User: How does an antibody grip a surface where a greasy methionine and small glycines lie among an arginine and several acidic side chains? That is the problem at this mostly helical site on a lysozyme inhibitor LprI N-terminal domain-containing protein.

Target: MIMTRTTTTGLGFAILLIAANLAQAASFDCDSKELKADEKAICDNRALNDADVKMVTTFELLSGLLAMGSRGTLQDEQTAWLKKRQECGADATCIKAAYDERLKQLGESYKNINRPL

Starting antibody Fv: VH: EVQLVESGGGLVQPGGSLRLSCAASGFPFSSQDMNWVRQAPGKGLEWVGEILTTRLGGTTHYAESVKGRFTISRDDSKNSLYLQMNSLKTEDTAVYYCARLGGTYSGLSGDYYAFAPWGQGTTVTVSS VL: DIVMTQTPLSLSVTPGQPASISCKSSQSLLDLKGHTMLNWVLQKPGQSPQRLIYEASKRYSGVPDRFSGSGSGTDFTLKISRVEAEDVGVYYCMQDAGDLTFGQGTKLEIK

This is the structural model for those sequences.
Amino acid sequence: MIMTRTTTTGLGFAILLIAANLAQAASFDCDSKELKADEKAICDNRALNDADVKMVTTFELLSGLLAMGSRGTLQDEQTAWLKKRQECGADATCIKAAYDERLKQLGESYKNINRPL
Amino acid sequence: EVQLVESGGGLVQPGGSLRLSCAASGFPFSSQDMNWVRQAPGKGLEWVGEILTTRLGGTTHYAESVKGRFTISRDDSKNSLYLQMNSLKTEDTAVYYCARLGGTYSGLSGDYYAFAPWGQGTTVTVSS
Amino acid sequence: DIVMTQTPLSLSVTPGQPASISCKSSQSLLDLKGHTMLNWVLQKPGQSPQRLIYEASKRYSGVPDRFSGSGSGTDFTLKISRVEAEDVGVYYCMQDAGDLTFGQGTKLEIK
């Protein structure tokens, strides 16, 4: 007489699927109809999208910590790096290498301002 | 090539208002903080204020001499910077320049600049 | 604000002779990344400012090599090895380590 009415398995699976869809934020609009080849590749690849979120977050934090001229220099470096990434086209290996390099540069810059120098 | 072109200057009476524009070209305007600088006749250069990128919240900061009277804004879709000047005083008489900090140029060893090339400026005269 | 003090305020130079302009800041101009945020511009008579030097010692493209900048910390110098007639105008030092501030200017004249 004791029938298991638990449909808990289906509930847990649906929750996990919903959470996965929230990970598509990027520094540009992935719903844009004017995406360039590198941007489309980033939007379609979770690891590259995650790298973009980390990169832009780090860049914004550093920009807020730097004085005028250094903030301007950081912005120019960012513009030059974005051009290099765009030159990768849809090549995910090239794009990943670009993010790895930029994240390393930004991380080193952040370490230099974490303490009294 | 990087260009900054100021416009909108003119003659205005004390207490009046004027809106200056700066047309930018040759660089990704939306990725740059922008500044206004002025020079009164026969005087040195004076910083007026800045506006950060929209990604950094579009935050503005002003020199004390203009705070509460001047408002900086930007329109990234038009590559344009604006200075709204209200409650103008005779001491606001100056040539006004827009300015961009930092810069790049093509080549193996780029130069980083504190400023983009200066434009011609636009003249504001506040006189009774 | 960072105060920038230029000396001299006026300089009269025989063509072909050197000139030297001093700029002193009220605090260090090193940014958090170790760049020296000191710049020099020249404003020729009736013209807008034109860029000469950035990061204390680096010339903008197209600036003649007779212009050289030096200094660190709070003491900076602009030198012109051989002054030419086209060098007349007002020289400003300026900093962007904090909110932009400018020296008073040094007027260079030919005598």

Expert: It has to cover nonpolar atoms while finding partners for the charges. All structures and binding outcomes here are computer predictions, not measurements. HC and LC mark the antibody's heavy and light chains, each numbered sequentially.

At the start, HC Trp47, HC Leu101, LC Asp99 and LC Leu100 surround target Met68. HC Asp33 and Glu50 form salt bridges with target Arg71, and HC Arg55 forms one with target Glu60. This design is the first incumbent, the running best on which each candidate is built.

User: What happens with HC threonine 104 to tyrosine plus LC methionine 37 to threonine?

Expert: HC Thr104, in CDR-H3, grazes target Asp76, while LC Met37, in CDR-L1, rests against target Gly69. The pair is predicted to be damaging. No reliable pose emerges, so added bulk at one position cannot be separated from lost packing at the other.

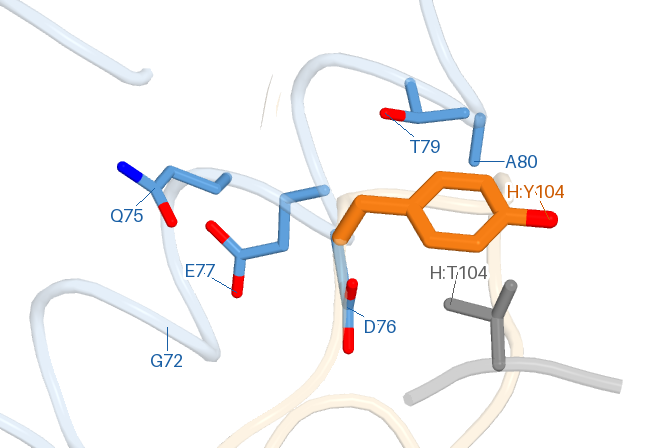
HC threonine 104 to tyrosine is laid onto the earlier pose, with the old side chain gray, the new one orange and target residues, including Gln75, Asp76 and Glu77, blue. Dashes in these pictures mark polar contacts in a single prediction; the text follows the consensus of the predictions, so the two can differ.

User: And HC proline 28 to histidine with HC aspartate 33 to asparagine?

Expert: Both are in CDR-H1. HC Pro28 just reaches target Thr79, while HC Asp33 pairs with target Arg71 and hydrogen-bonds to target Gln75. This candidate is predicted to be damaging, and its pose is uncertain. Asparagine lacks the charge for a salt bridge, but either mutation could be responsible.

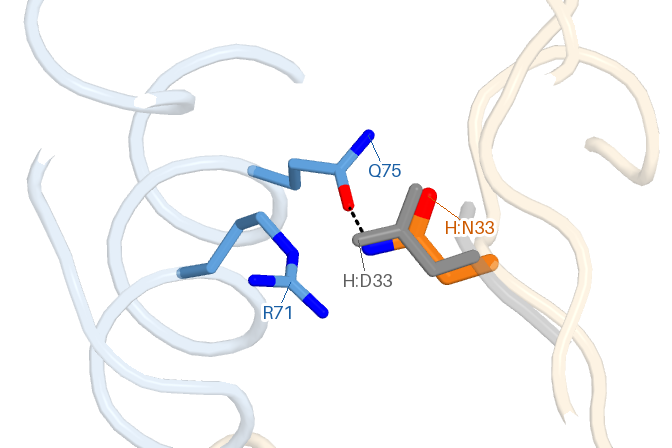
HC aspartate 33 to asparagine is shown with target Arg71 and Gln75.

User: What about HC proline 28 to histidine alone?

Expert: Here the only direct contact at stake is the faint one with target Thr79. The prediction is that the mutation is damaging. There is no dependable pose to explain why, though proline's rigid backbone may help shape CDR-H1.

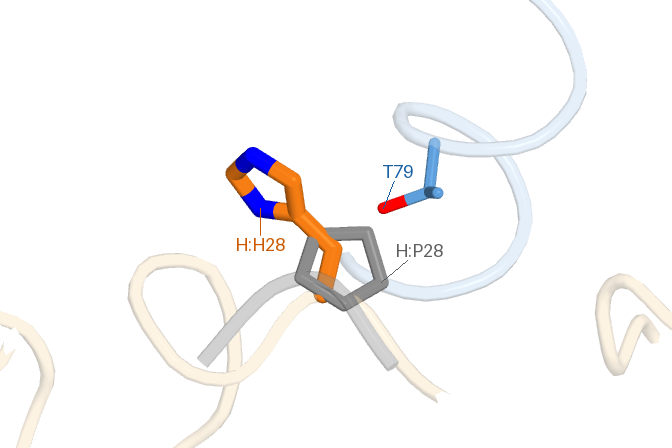
HC proline 28 to histidine appears beside target Thr79.

User: How does HC glycine 102 to asparagine fare?

Expert: This CDR-H3 glycine skims target Gly72, Thr73 and Asp76. Asparagine is predicted to be tolerated, and a tie leaves the incumbent in place. It brushes target Met68, Arg71, Gly72 and Gln75, while HC Gln32 loses its hydrogen bond to target Asp76 and HC Leu101 comes off target Met68. The loop seems able to adjust to a small polar side chain.

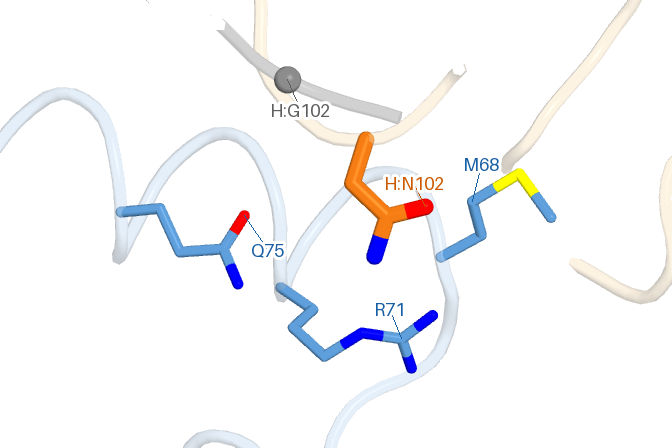
HC glycine 102 to asparagine is shown with target Met68, Arg71 and Gln75, the old binder laid onto the new pose.

User: What does LC aspartate 96 to arginine do?

Expert: LC Asp96, in CDR-L3, lies against target Gly69, and their backbones share a hydrogen bond. Reversing the charge is predicted to be tolerated, without gain. Arginine keeps both contacts and adds packing on target Met68, although some HC contacts lapse. A backbone bond plausibly cares little about side-chain charge.

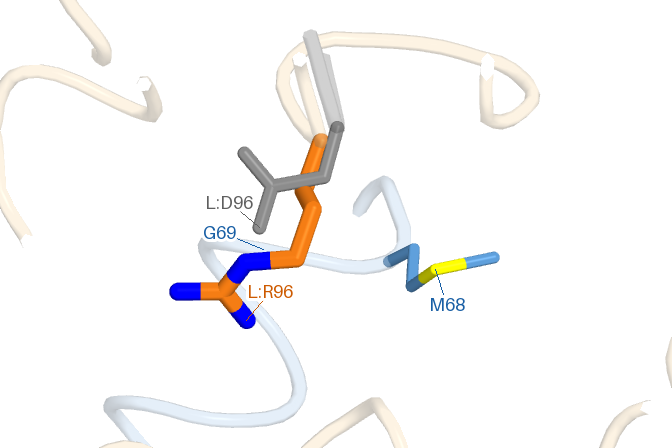
LC aspartate 96 to arginine is drawn with target Met68 and Gly69.

User: And LC aspartate 96 to lysine, combined with HC arginine 100 to tyrosine?

Expert: LC Asp96 holds target Gly69 as before, and HC Arg100, in CDR-H3, only grazes target Asp76. The combination is predicted to be neutral. Lysine preserves the backbone bond, tyrosine hydrogen-bonds to target Asp76, and HC Arg55 gains a bond to the backbone of target Ala26. These exposed bonds may do little more than replace bonds to water.

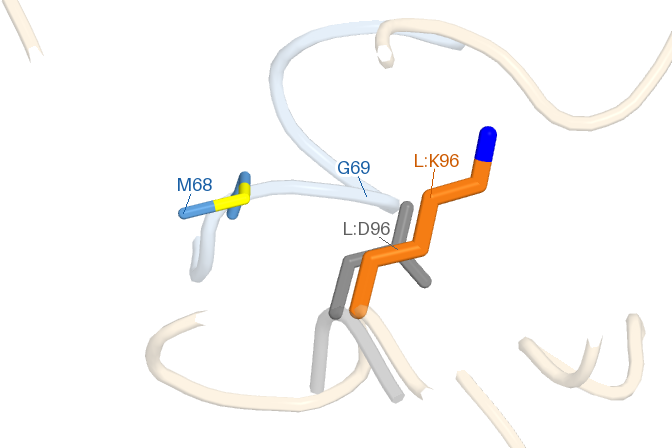
LC aspartate 96 to lysine is drawn with target Met68 and Gly69.

User: What comes of HC aspartate 33 to leucine?

Expert: This changes only the partner of target Arg71 and Gln75. It is predicted to be damaging, with no trustworthy pose. Leucine's side chain can make neither a salt bridge nor a hydrogen bond, which suggests that the aspartate's polar contacts matter.

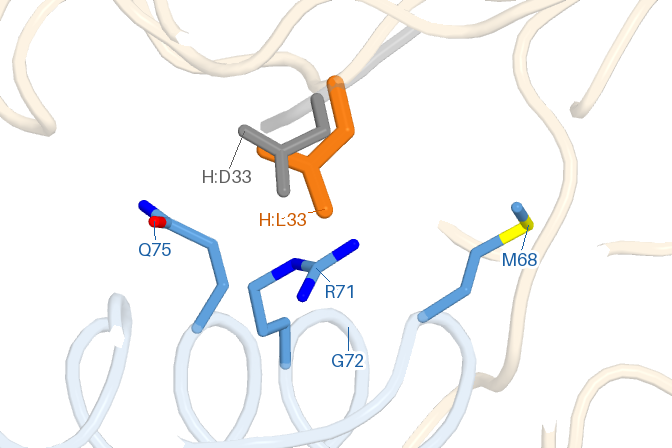
HC aspartate 33 to leucine appears with target Met68, Arg71, Gly72 and Gln75.

User: How about LC aspartate 99 to asparagine with LC leucine 100 to phenylalanine?

Expert: Both CDR-L3 residues lean on target Met68. The pair is predicted to be tolerated, and the incumbent stays. Both replacements still meet the methionine. HC Arg100 gains a hydrogen bond to the backbone of target Gly72, while HC Gln32 loses its bond to target Asp76 and HC Leu101 its packing on target Met68. Gains and losses may cancel.

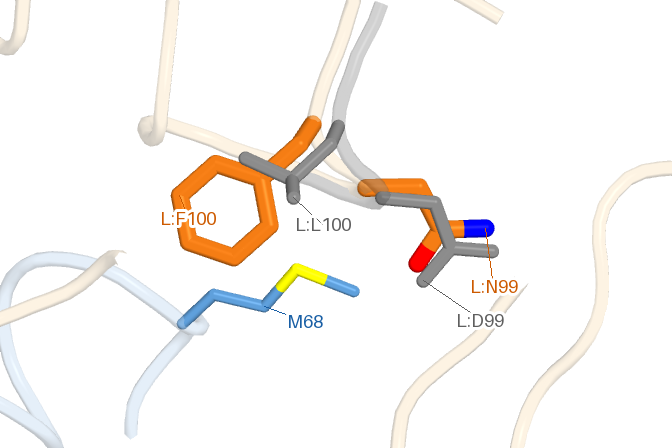
LC aspartate 99 to asparagine and LC leucine 100 to phenylalanine are shown with target Met68.

User: What about LC leucine 32 to proline?

Expert: LC Leu32, in CDR-L1, sits against target Ile113. Proline is predicted to be advantageous, and this candidate becomes the incumbent. The contact persists, and HC Tyr105 now settles against target Asp76 and Ala80. Proline may steady the loop in a useful shape while still offering a nonpolar surface.

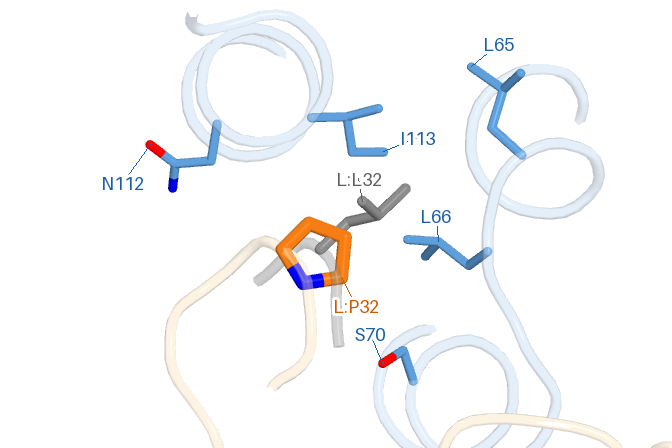
LC leucine 32 to proline is shown with target residues including Leu66, Asn112 and Ile113.

User: On that background, what does HC leucine 101 to valine do?

Expert: This CDR-H3 leucine helps enclose target Met68. Shortening it is predicted to be tolerated but brings no advantage. Valine still reaches the methionine, HC Asn35 joins in, and HC Arg55 gains packing on target Ser27. Neighbours may compensate for the smaller side chain.

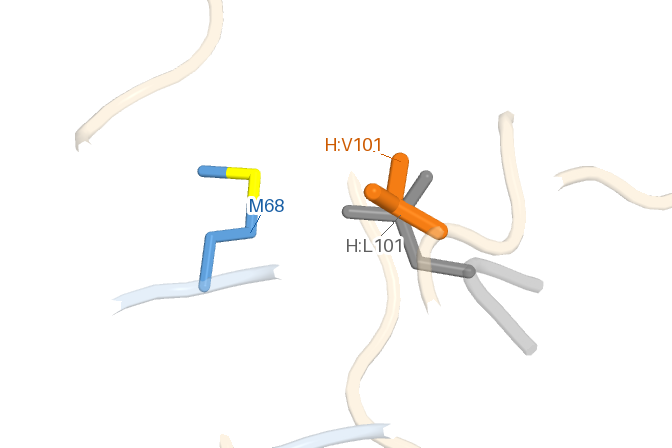
HC leucine 101 to valine appears beside target Met68.

User: And LC leucine 100 to alanine?

Expert: This leucine meets target Met68 from CDR-L3. The mutation is predicted to be advantageous and joins LC Pro32 in the incumbent. Alanine retains the contact, while HC Tyr105 leaves target Ala80. The contacts do not explain the gain, and simple relief of crowding is doubtful, since phenylalanine is tolerated here in a paired candidate.

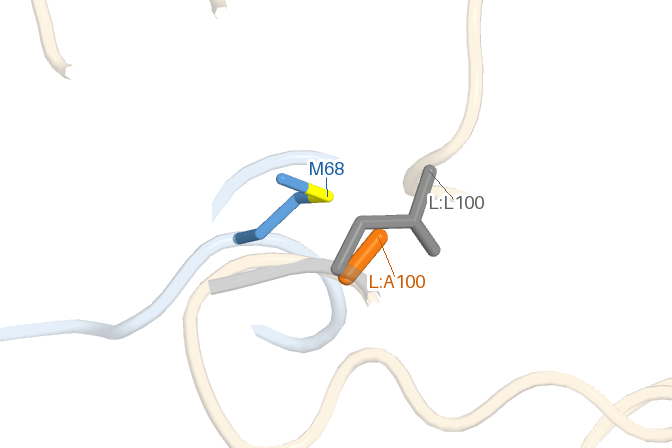
LC leucine 100 to alanine appears beside target Met68.

User: What happens with HC glutamine 32 to lysine plus LC lysine 33 to phenylalanine?

Expert: In the incumbent, HC Gln32 of CDR-H1 lightly touches target Gln75, Asp76 and Thr79. LC Lys33, in CDR-L1, hydrogen-bonds to target Ser109 and lies against it and target Asn112. Together the mutations are predicted to be advantageous, and both are carried forward.

HC Lys32 makes a salt bridge with target Asp76 and a hydrogen bond to target Thr79. LC Phe33 covers target Leu66, Ser109 and Ile113. Elsewhere, HC Asp33 adds a backbone hydrogen bond to target Gln75, HC Glu50 meets target Met68, and HC Arg55 packs against target Ser27. A positive charge near an acid and a ring on a nonpolar patch both make chemical sense, but neither can be credited alone.

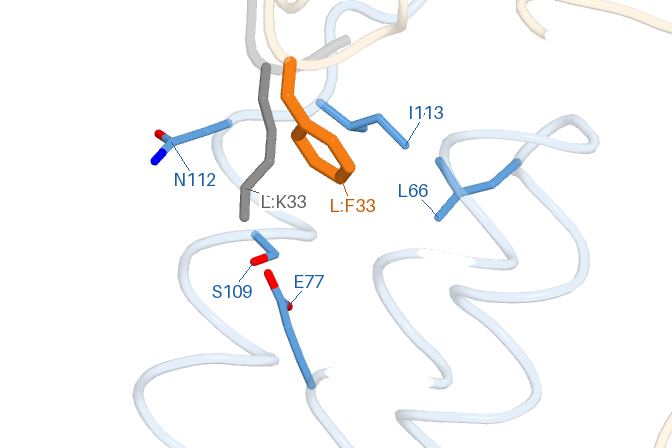
LC lysine 33 to phenylalanine is shown with target Leu66, Glu77, Ser109, Asn112 and Ile113.

User: How does HC leucine 56 to glutamine fare?

Expert: HC Leu56, in CDR-H2, rests on target Glu60 and Ser63. Glutamine is predicted to be tolerated, leaving the incumbent unchanged. It hydrogen-bonds to the backbone of target Glu60, apparently an even trade for the packing.

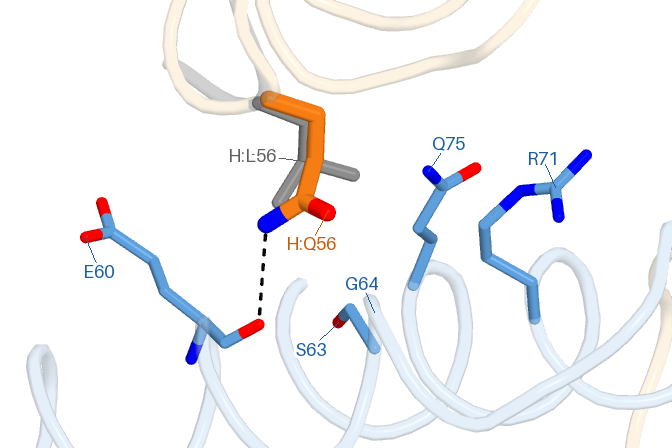
HC leucine 56 to glutamine is drawn with target residues including Glu60, Ser63 and Gly64.

User: What about LC glutamate 55 to glutamine?

Expert: This CDR-L2 residue scarcely reaches target Thr73. Removing its charge is predicted to be neutral. Glutamine makes the same faint contact, and HC Arg55 slips off target Ser27. The position is probably too peripheral for this change to matter.

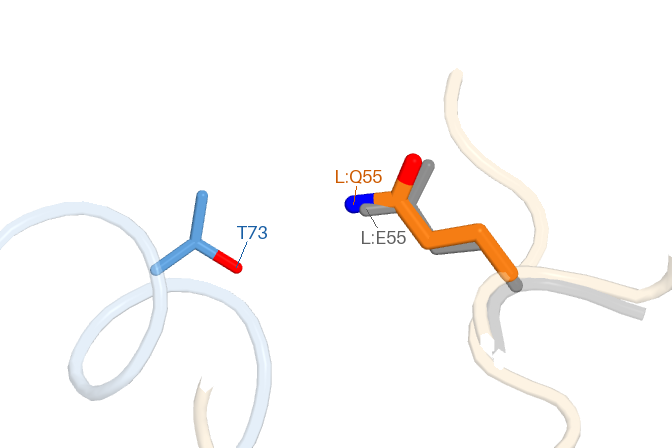
LC glutamate 55 to glutamine appears beside target Thr73.

User: And HC leucine 108 to aspartate?

Expert: HC Leu108, in CDR-H3, lies against target Glu77. The candidate is predicted to be tolerated and is not kept. Aspartate finds no lasting target contact, and HC Arg55 again leaves target Ser27. The leucine's packing seems dispensable.

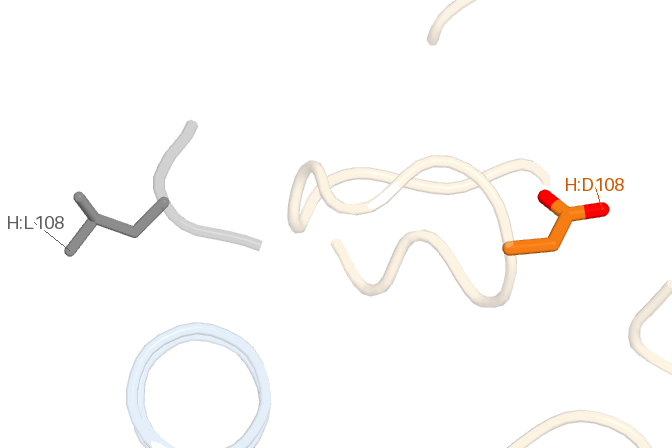
HC leucine 108 to aspartate is shown with the old binder laid onto the new pose and no target residue near enough to draw.

User: What comes of HC arginine 100 to lysine with HC leucine 101 to isoleucine?

Expert: In this incumbent, HC Arg100 forms a salt bridge with target Asp76 and a hydrogen bond to the backbone of target Gly72. HC Leu101 touches target Met68. These swaps are predicted to be tolerated, without displacing the incumbent. The salt bridge and methionine packing survive, while the bond to target Gly72 and the packing of HC Arg55 on target Ser27 go. Conserving charge and greasiness appears sufficient.

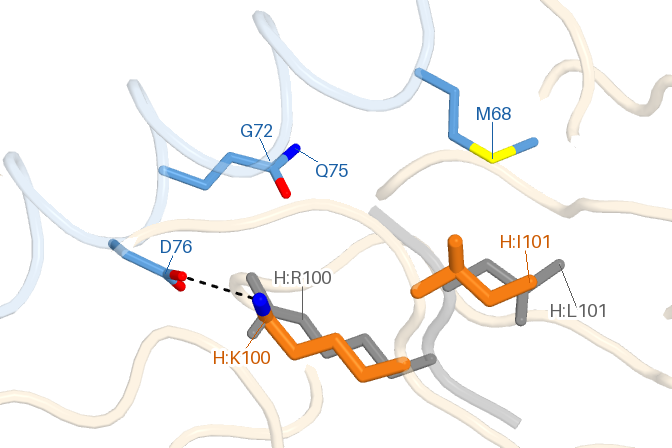
HC arginine 100 to lysine and HC leucine 101 to isoleucine are drawn with target Met68, Gly72, Gln75 and Asp76.

User: What does HC glycine 102 to leucine do?

Expert: The glycine now skims target Met68, Gly69 and Gly72. Leucine is predicted to be damaging. It holds no consistent target contact, and HC Arg55 loses target Ser27, but tolerated candidates share that loss, so the contacts explain little. Since asparagine is tolerated on an earlier background, leucine's greater bulk or nonpolar character may disturb the loop.

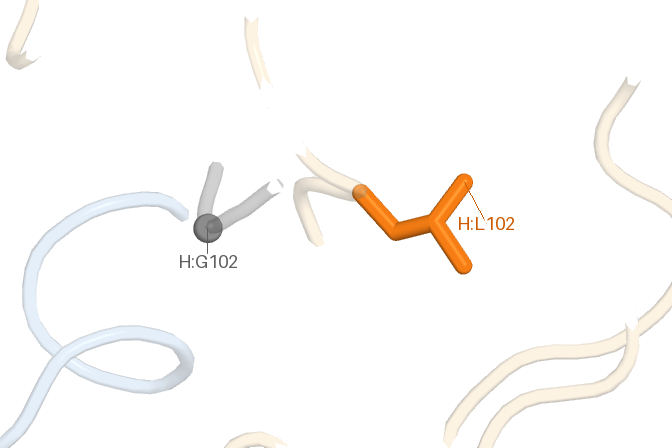
HC glycine 102 to leucine is shown with the old binder laid onto the new pose and no target residue within drawing range.

User: Which design ranks highest overall?

Expert: It carries LC leucine 32 to proline, LC leucine 100 to alanine, HC glutamine 32 to lysine and LC lysine 33 to phenylalanine. Its predicted binding is far better than the start's, and its interface is modelled with confidence.

Final design: VH: EVQLVESGGGLVQPGGSLRLSCAASGFPFSSKDMNWVRQAPGKGLEWVGEILTTRLGGTTHYAESVKGRFTISRDDSKNSLYLQMNSLKTEDTAVYYCARLGGTYSGLSGDYYAFAPWGQGTTVTVSS VL: DIVMTQTPLSLSVTPGQPASISCKSSQSLLDPFGHTMLNWVLQKPGQSPQRLIYEASKRYSGVPDRFSGSGSGTDFTLKISRVEAEDVGVYYCMQDAGDATFGQGTKLEIK

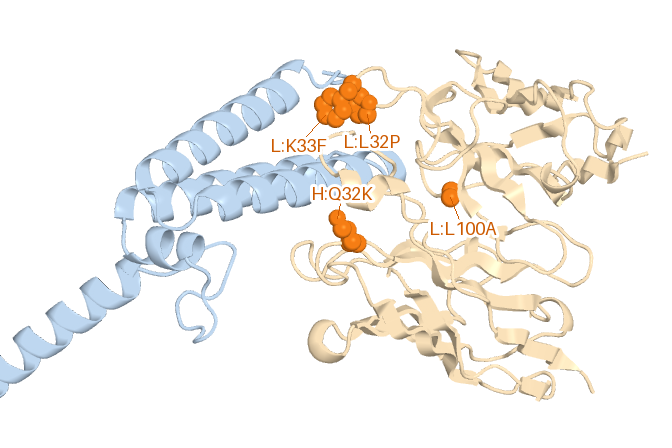
The whole final complex shows the target in pale blue and the binder in pale orange, with side chains that differ from the start as orange spheres.

User: So what does this target want from a binder?

Expert: The predictions favor an enclosure for target Met68 with matched charges beside it. HC Trp47, HC Leu101 and LC Ala100 give the methionine nonpolar cover. Valine or isoleucine also serves at HC 101, and alanine is preferred to leucine at LC 100. Acidic HC Asp33 and Glu50 meet target Arg71, basic HC Lys32 and Arg100 meet target Asp76, and HC Arg55 meets target Glu60.

For the patch around target Leu66 and Ile113, the favored design offers rigid LC Pro32 and aromatic LC Phe33, though the latter's benefit is seen only together with HC Lys32. LC 96 bonds to target Gly69 through its backbone and accepts either charge, and HC 56, HC 108 and LC 55 also allow some variation.

The predictions argue against leucine in place of HC Asp33 or HC Gly102, histidine in place of HC Pro28, and the combination of HC Tyr104 with LC Thr37. A loop proline or glycine deserves care even when it hardly touches the target.